The target was a glutaredoxin family protein from Treponema putidum, possibly a single domain of it: MKFDMDKIRIEVYTMTTCPHCPPVKAYCEDLPCSKVFFDETDPQFEERAKKLGVEWVPVVFVFSDKGERLGKYSSVEELKEAGF

The starting design was a 64-residue minibinder: GIKEKLINLMYEVMPAAGYKGPPVPYSEPKDMIEALRRLIEDYDGPEAEEFRRKFLEIAEEYLQ

Predicted structure:
Amino acid sequence: MKFDMDKIRIEVYTMTTCPHCPPVKAYCEDLPCSKVFFDETDPQFEERAKKLGVEWVPVVFVFSDKGERLGKYSSVEELKEAGF
Amino acid sequence: GIKEKLINLMYEVMPAAGYKGPPVPYSEPKDMIEALRRLIEDYDGPEAEEFRRKFLEIAEEYLQ
């Protein structure tokens, strides 16, 4: 495993109109790490997405406990390949 | 308007690049332009020159 799940936090960006987002959300919900989910019903969604350079959804960002961005993934397959 | 042109081009570029998720429809044209620029810069398929030309035409229109 590449990451210490006790020392990372993930942020998951989706939209309610996104048909490919539910599998990624479901997979991330079961991961044993700190996690937060954002979608377009959050009034801060655009500001958060812009700061991270989000072009499309779904996307998952991985942060260290110091706030360093460690990874960016867009599918369950990519997450599995990264060790999630 | 310009947002519509940007969204239409995103829907051309994304499938060519293998992405199926919807683009984030940023409210400000400048933010959509930046997102689209990143997508096109990473694309190296046969449509790359056409995408870049269409993007520059839209971006020049915005600067007017």
């Amino acid at each position: 495993m590449k990451f210490d799940m006790d020392k990372i936090r993930i942020e998951v960006y989706t939209m309610t109109t996104c048909p490919h987002c539910p599998p990624v959300k479901a997979y991330c919900e079961d991961l044993p790490c700190s996690k937060v989910f954002f979608d377009e019903t959050d009034p801060q969604f655009e500001e958060r997405a812009k700061k991270l350079g989000v072009e499309w959804v779904p996307v998952v960002f991985v942060f260290s406990d110091k706030g360093e961005r460690l990874g960016k993934y867009s599918s369950v397959e990519e997450l599995k390949e990264a060790g999630f | 308007g310009i947002k519509e042109k940007l969204i239409n081009l995103m829907y051309e570029v994304m499938p060519a690049a293998g992405y199926k998720g919807p683009p984030v429809p940023y409210s400000e044209p400048k933010d959509m332009i930046e997102a689209l620029r990143r997508l096109i810069e990473d694309y190296d398929g046969p449509e790359a020159e056409e995408f870049r030309r269409k993007f520059l035409e839209i971006a020049e229109e915005y600067l007017q």

The site comprised a helical patch of the target (Phe45, Glu46, Ala49 and Lys50) and two loop regions, one carrying Met15, Cys18, Pro19 and His20 and the other running from Gly53 to Pro58. Nothing was tested at the bench: all structures and all effects on binding described here were computed.

The starting binder laid a long loop across this surface. Its Pro22 and Val24 made backbone-to-backbone hydrogen bonds with target Val57 and Glu55, while its Tyr26 and Ser27 met the helical patch. Binder Met14, Tyr19 and Leu39 lay against target Trp56. From the binder's second helix, Asp31 and Arg38 formed salt bridges with target Lys50 and Glu55, respectively. Every mutation below was made in the binder, on the best design so far.

The variant Pro25→His/Arg38→Ile ranked lower than the starting design. Loop residue Pro25 had rested on target Met15, and Arg38 had paired with target Glu55. Histidine removes the ring that restrains the loop backbone, and isoleucine cannot form a salt bridge. Either loss could have mattered, but the variant could not be placed reliably on the target, so its new contacts were unknown.

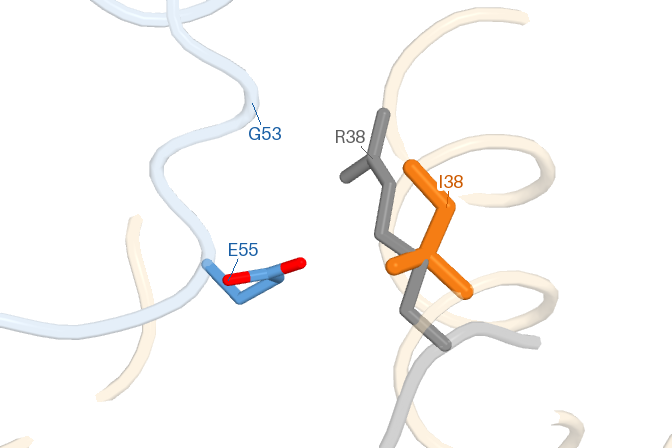
Arg38→Ile near target Gly53 and Glu55, with the old side chain in gray, the new one in orange and target residues in blue. Dashes in these pictures mark polar contacts in a single prediction; the text counts only contacts that most of the models share.

Ala35→Leu/Arg38→Tyr also ranked lower. Both positions lay in the second helix and had touched target Glu55. Leucine needs more room than alanine, and tyrosine offers an acid no opposite charge. Crowding and a lost salt bridge were both plausible causes, but with the binding mode uncertain and the mutations made together, neither could be singled out.

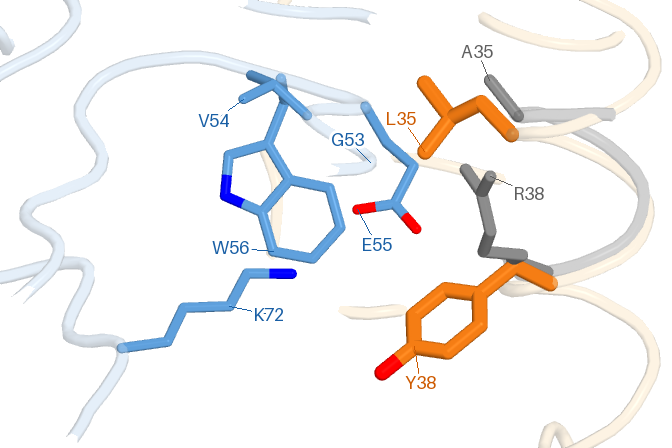
Ala35→Leu/Arg38→Tyr, with the variant laid onto the earlier design's pose, near target Gly53, Val54, Glu55 and Trp56.

With Tyr19→Glu/Tyr26→Phe, the design ranked lower. In the binder loop, Tyr19 had leaned on target Trp56. Tyr26 had covered target Glu46, Ala49 and Lys50 and hydrogen-bonded to the backbone of Ala49, Lys50 and Val54. The variant traded one aromatic ring for a short acid and removed the hydroxyl from the other, and no dependable model of the complex emerged.

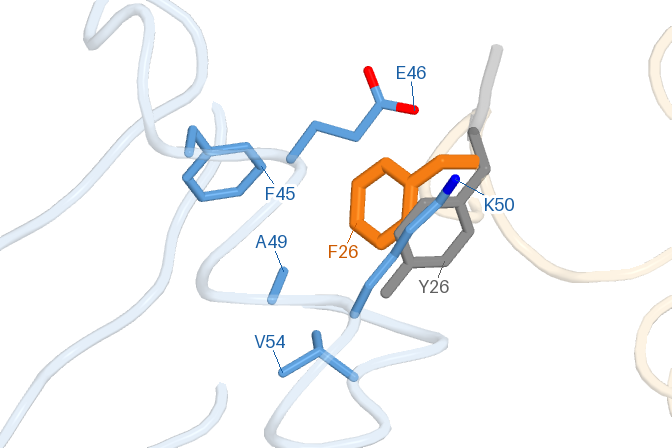
Tyr26→Phe beside target Phe45, Glu46, Ala49, Lys50 and Val54.

Tyr19→Arg/Tyr26→Phe ranked about level with the starting design, which was retained. Arg19 still lay against target Trp56. Phe26 kept the packing on the helical patch without the hydrogen bonds, and binder Val24 gained contact with target Phe45 and Glu55. Since this variant and the previous one differed only at position 19, arginine was better tolerated there than glutamate in this setting, perhaps because its flat, positive end suits the face of a tryptophan ring.

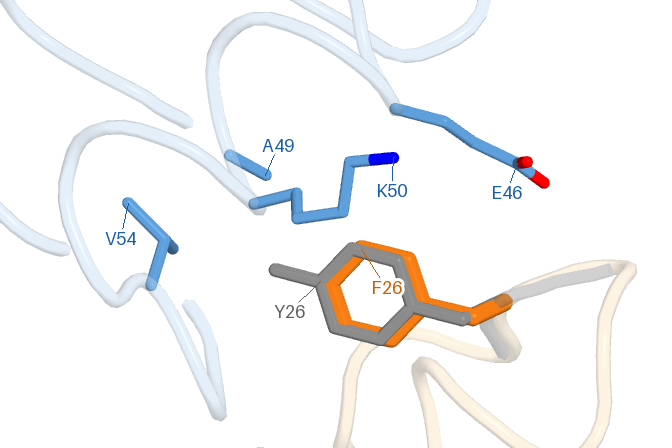
Tyr26→Phe with target Glu46, Ala49, Lys50 and Val54.

The single mutation Gly21→Ala ranked lower. This loop glycine had only grazed target Trp56 and Val57, yet with one added methyl group the binder's position became uncertain. Glycine can adopt backbone angles that other residues resist and can fit where they cannot, so its role was probably to shape the loop as it approached the target.

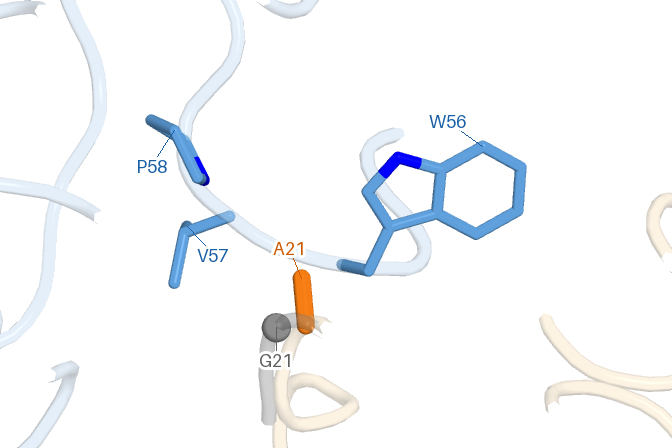
Gly21→Ala next to target Trp56, Val57 and Pro58.

Met10→Val made little difference to the ranking and was not kept. In the first helix, methionine had scarcely reached target Glu55, whereas valine touched Trp56. Binder Gly21 gained a backbone hydrogen bond with target Val57, but binder Lys20 lost target His20 and binder Pro22 lost target Met15. The gains and losses may have offset each other.

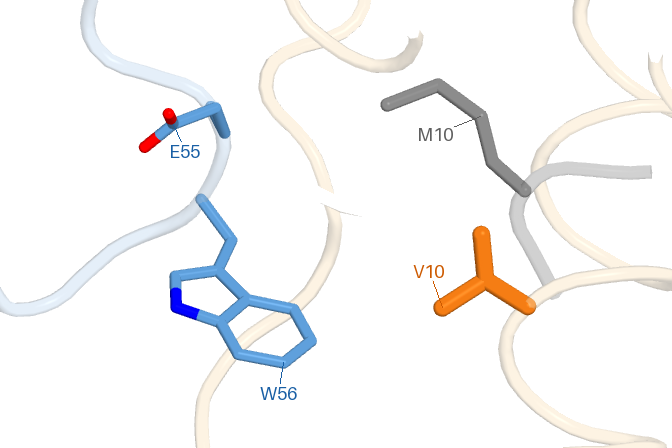
Met10→Val near target Glu55 and Trp56.

Lys20→Arg likewise left the ranking essentially unchanged. Both side chains are long and positively charged, and both lay against target His20 from the binder loop. The exchange added no new interaction, and lysine stayed.

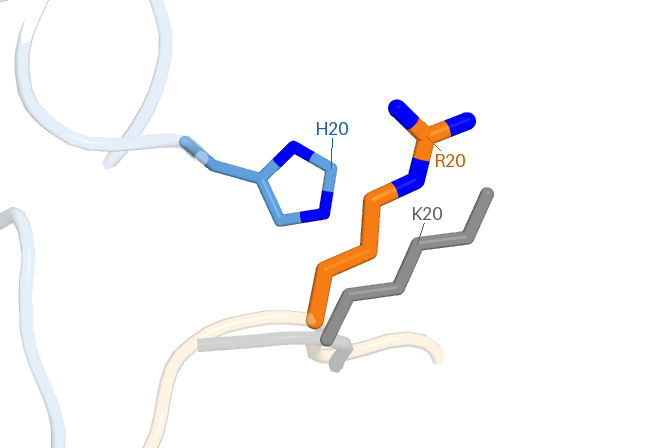
Lys20→Arg beside target His20.

Pro22→Glu ranked higher and became the best design so far. Proline had contacted target Met15, Cys18 and Val57. Glutamate lay against Cys18 and Pro19 instead and preserved the backbone hydrogen bond with Val57. No salt bridge appeared, so the contacts did not clearly explain the gain. One possibility was that a flexible, polar side chain fitted this edge of the site better than a rigid ring.

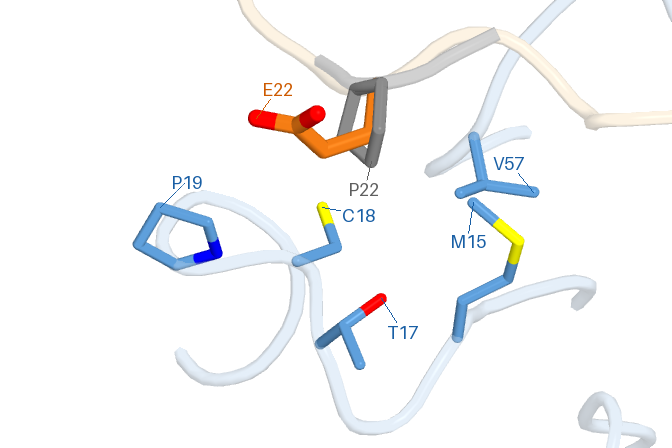
Pro22→Glu among target Met15, Thr17, Cys18, Pro19 and Val57.

On the Glu22 design, Lys20→His ranked about the same and was set aside. The new binder histidine touched target His20 just as lysine had, while binder Arg38 lost its packing against target Glu55. Bringing the two rings together gave no evident advantage.

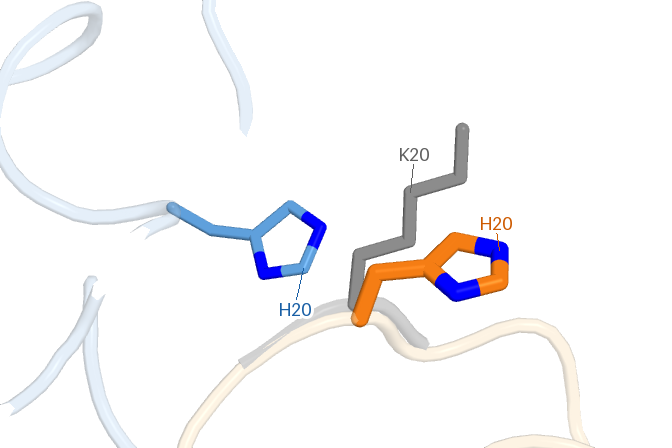
Binder Lys20→His beside target His20.

A lower rank followed Glu22→Phe. Phenylalanine kept the backbone bond to target Val57 and the contact with Cys18, but touched Met15 in place of Pro19. Binder Arg38 also lost its packing on target Glu55. Both proline and phenylalanine had now fared less well than glutamate, suggesting that this position did not reward a nonpolar ring.

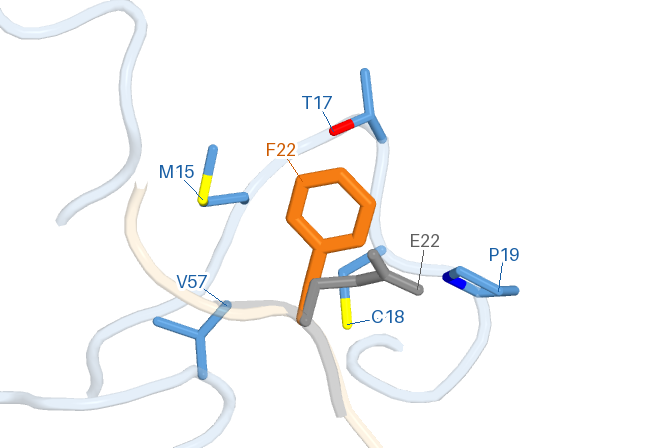
Glu22→Phe among target Met15, Thr17, Cys18, Pro19 and Val57.

The pair Lys20→Glu/Val24→Ile ranked higher, and both mutations were carried forward. Glu20 still touched target His20. Loop residue Val24 had rested on target Glu55 and Trp56, whereas isoleucine reached a nonpolar cluster of Met15, Phe45, Val54 and Val57 while keeping the backbone bond to Glu55. Elsewhere, binder Glu22 shifted from target Pro19 to Met15, binder Tyr26 lost its hydrogen bond to target Ala49, and binder Leu39 left target Trp56. Better filling of the cluster by one extra carbon was an attractive explanation, although this variant alone could not separate the two mutations.

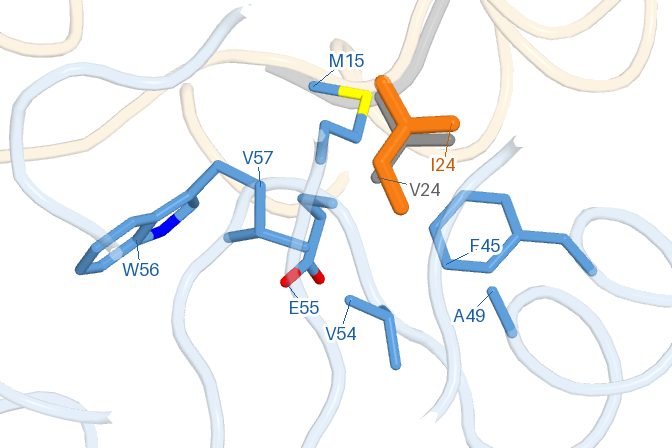
Val24→Ile surrounded by target Met15, Phe45, Ala49, Val54, Glu55, Trp56 and Val57.

Glu22→Pro/Arg38→Gln ranked far lower than the best design so far. Glu22 had been touching target Met15 and Cys18 and pairing with the backbone of Val57. Arg38 by now made a hydrogen bond to the backbone of target Gly53 as well as its salt bridge with Glu55, and glutamine is shorter and uncharged. The variant had no trustworthy placement on the target. It both undid an earlier gain and removed a charge pair, so the drop could not be assigned to either alone.

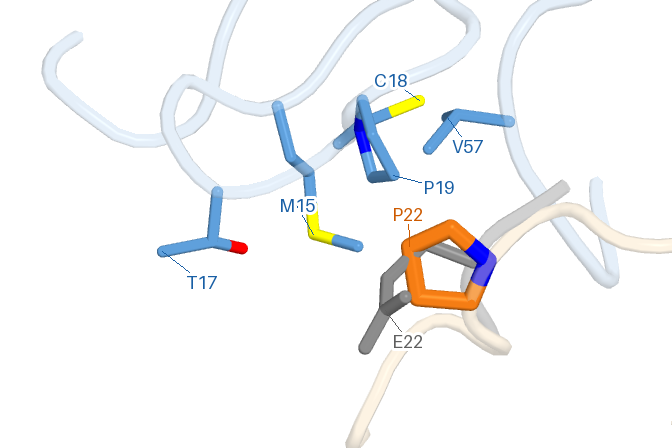
Glu22→Pro among target Met15, Thr17, Cys18, Pro19 and Val57.

Removing a hydroxyl through Tyr19→Phe gave a variant that ranked lower. The ring still lay on target Trp56, and binder Leu39 regained contact with that residue, but binder Ile24 lost target Met15. Tyr19 had shown no hydrogen bond to the target, so the reason was unclear. Its hydroxyl may have helped position the loop.

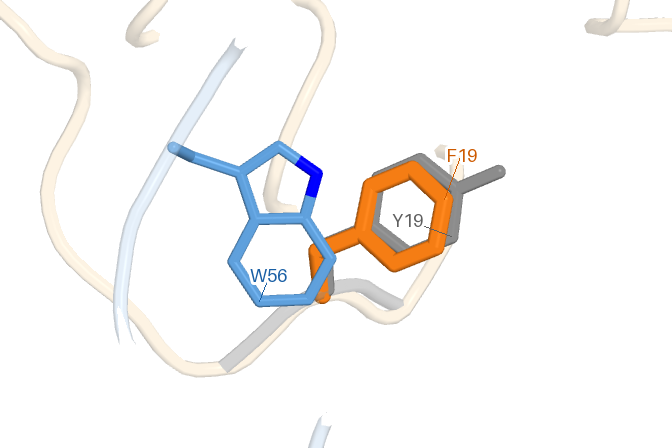
Tyr19→Phe against target Trp56.

Ala59→Leu ranked higher and was adopted. The position lay in the third helix, and neither residue made lasting contact with the target, so the interface offered no explanation. Leucine suits helices and might have improved packing within the binder, but that was only an inference.

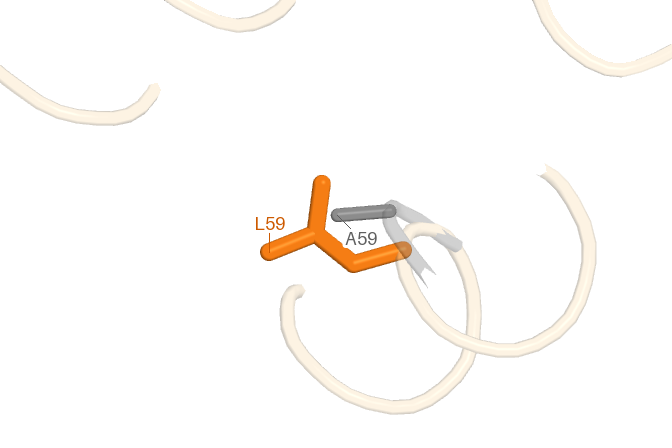
Ala59→Leu, with no target residue close enough to be drawn.

Added to that design, Pro15→Glu ranked higher again and became the best design so far. Neither residue at this position in the first helix engaged the target consistently. Proline lacks the backbone NH used for helical hydrogen bonding, so glutamate may have steadied the helix beside binder Met14, which contacted target Trp56.

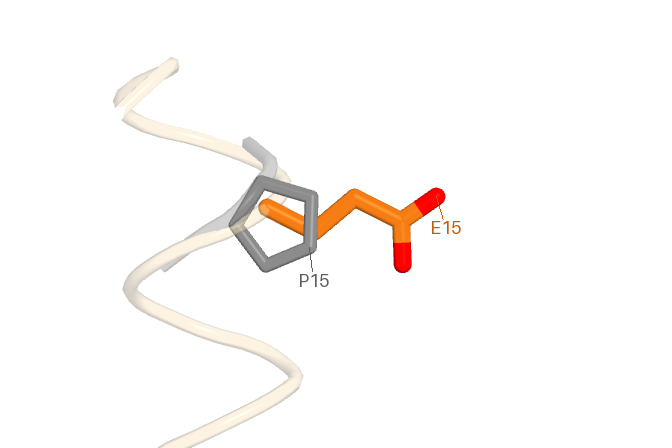
Binder Pro15→Glu, with no target residue near enough to be shown.

Restoring the original residue with Glu20→Lys had no appreciable effect on the ranking, and glutamate was kept. Either side chain touched target His20. That a charge reversal mattered so little suggested that the earlier gain from Lys20→Glu/Val24→Ile had come mainly from the isoleucine.

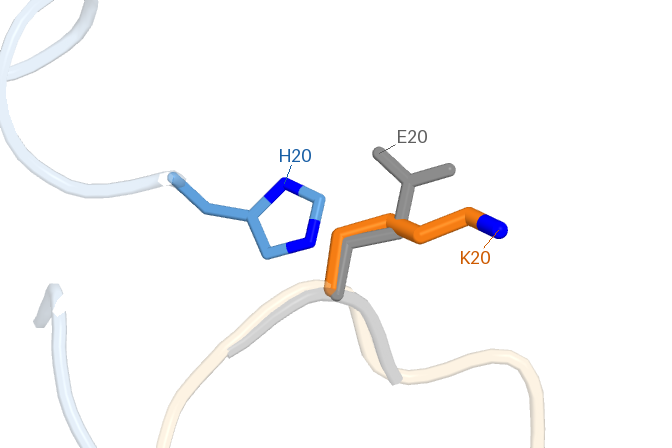
Binder Glu20→Lys beside target His20.

Tyr19→Arg on its own ranked far lower. Tyrosine had packed against target Trp56, and with arginine the complex could no longer be modelled with confidence. The same mutation had been tolerated alongside Tyr26→Phe in the starting design. Its effect therefore appeared to depend on the surrounding sequence, and the altered loop may have relied more heavily on the tyrosine.

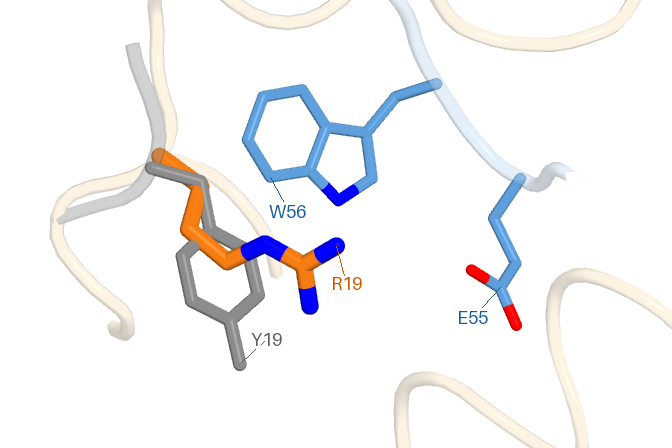
Tyr19→Arg, with the variant laid onto the earlier design's pose, near target Glu55 and Trp56.

The best design overall carried Pro15→Glu/Lys20→Glu/Pro22→Glu/Val24→Ile/Ala59→Leu. It ranked far higher than the starting design, and its interface was predicted with confidence. Its sequence was: GIKEKLINLMYEVMEAAGYEGEPIPYSEPKDMIEALRRLIEDYDGPEAEEFRRKFLEILEEYLQ

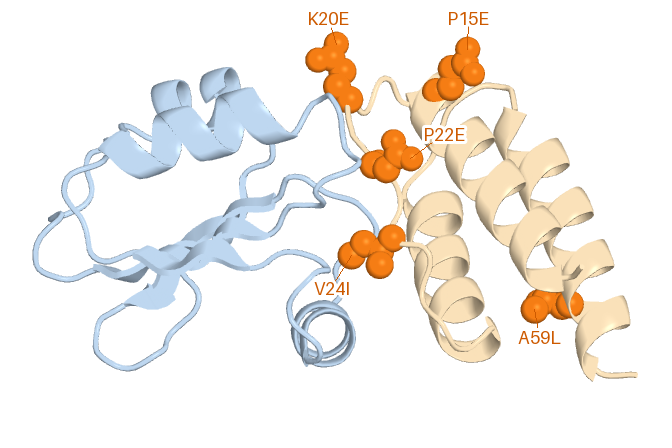
The whole final complex, with the target in pale blue, the binder in pale orange and the side chains that differ from the start as orange spheres.

For this target, the predictions favored a binder loop whose backbone paired with target Val57 and Glu55 through positions 22 and 24. They favored glycine at 21, glutamate over proline or phenylalanine at 22, and a branched hydrophobic residue at 24, where isoleucine reached target Met15, Phe45, Val54 and Val57. Target Trp56 was best served by tyrosine at binder position 19, with Met14 alongside. Binder Tyr26, Ser27 and Asp31 held the helical patch throughout the successive best designs, though the hydroxyl of Tyr26 was dispensable in one setting and the other two were never varied. Position 20 accepted either charge or histidine. Away from the target, the predictions preferred the helix-friendly Glu15 and Leu59.

The changes to avoid, by these predictions, were adding a side chain at 21, putting a nonpolar ring at 22 and replacing Tyr19. Keeping arginine at 38 opposite target Glu55 also looked prudent: every variant without it ranked lower, although each carried a second mutation that may have been responsible.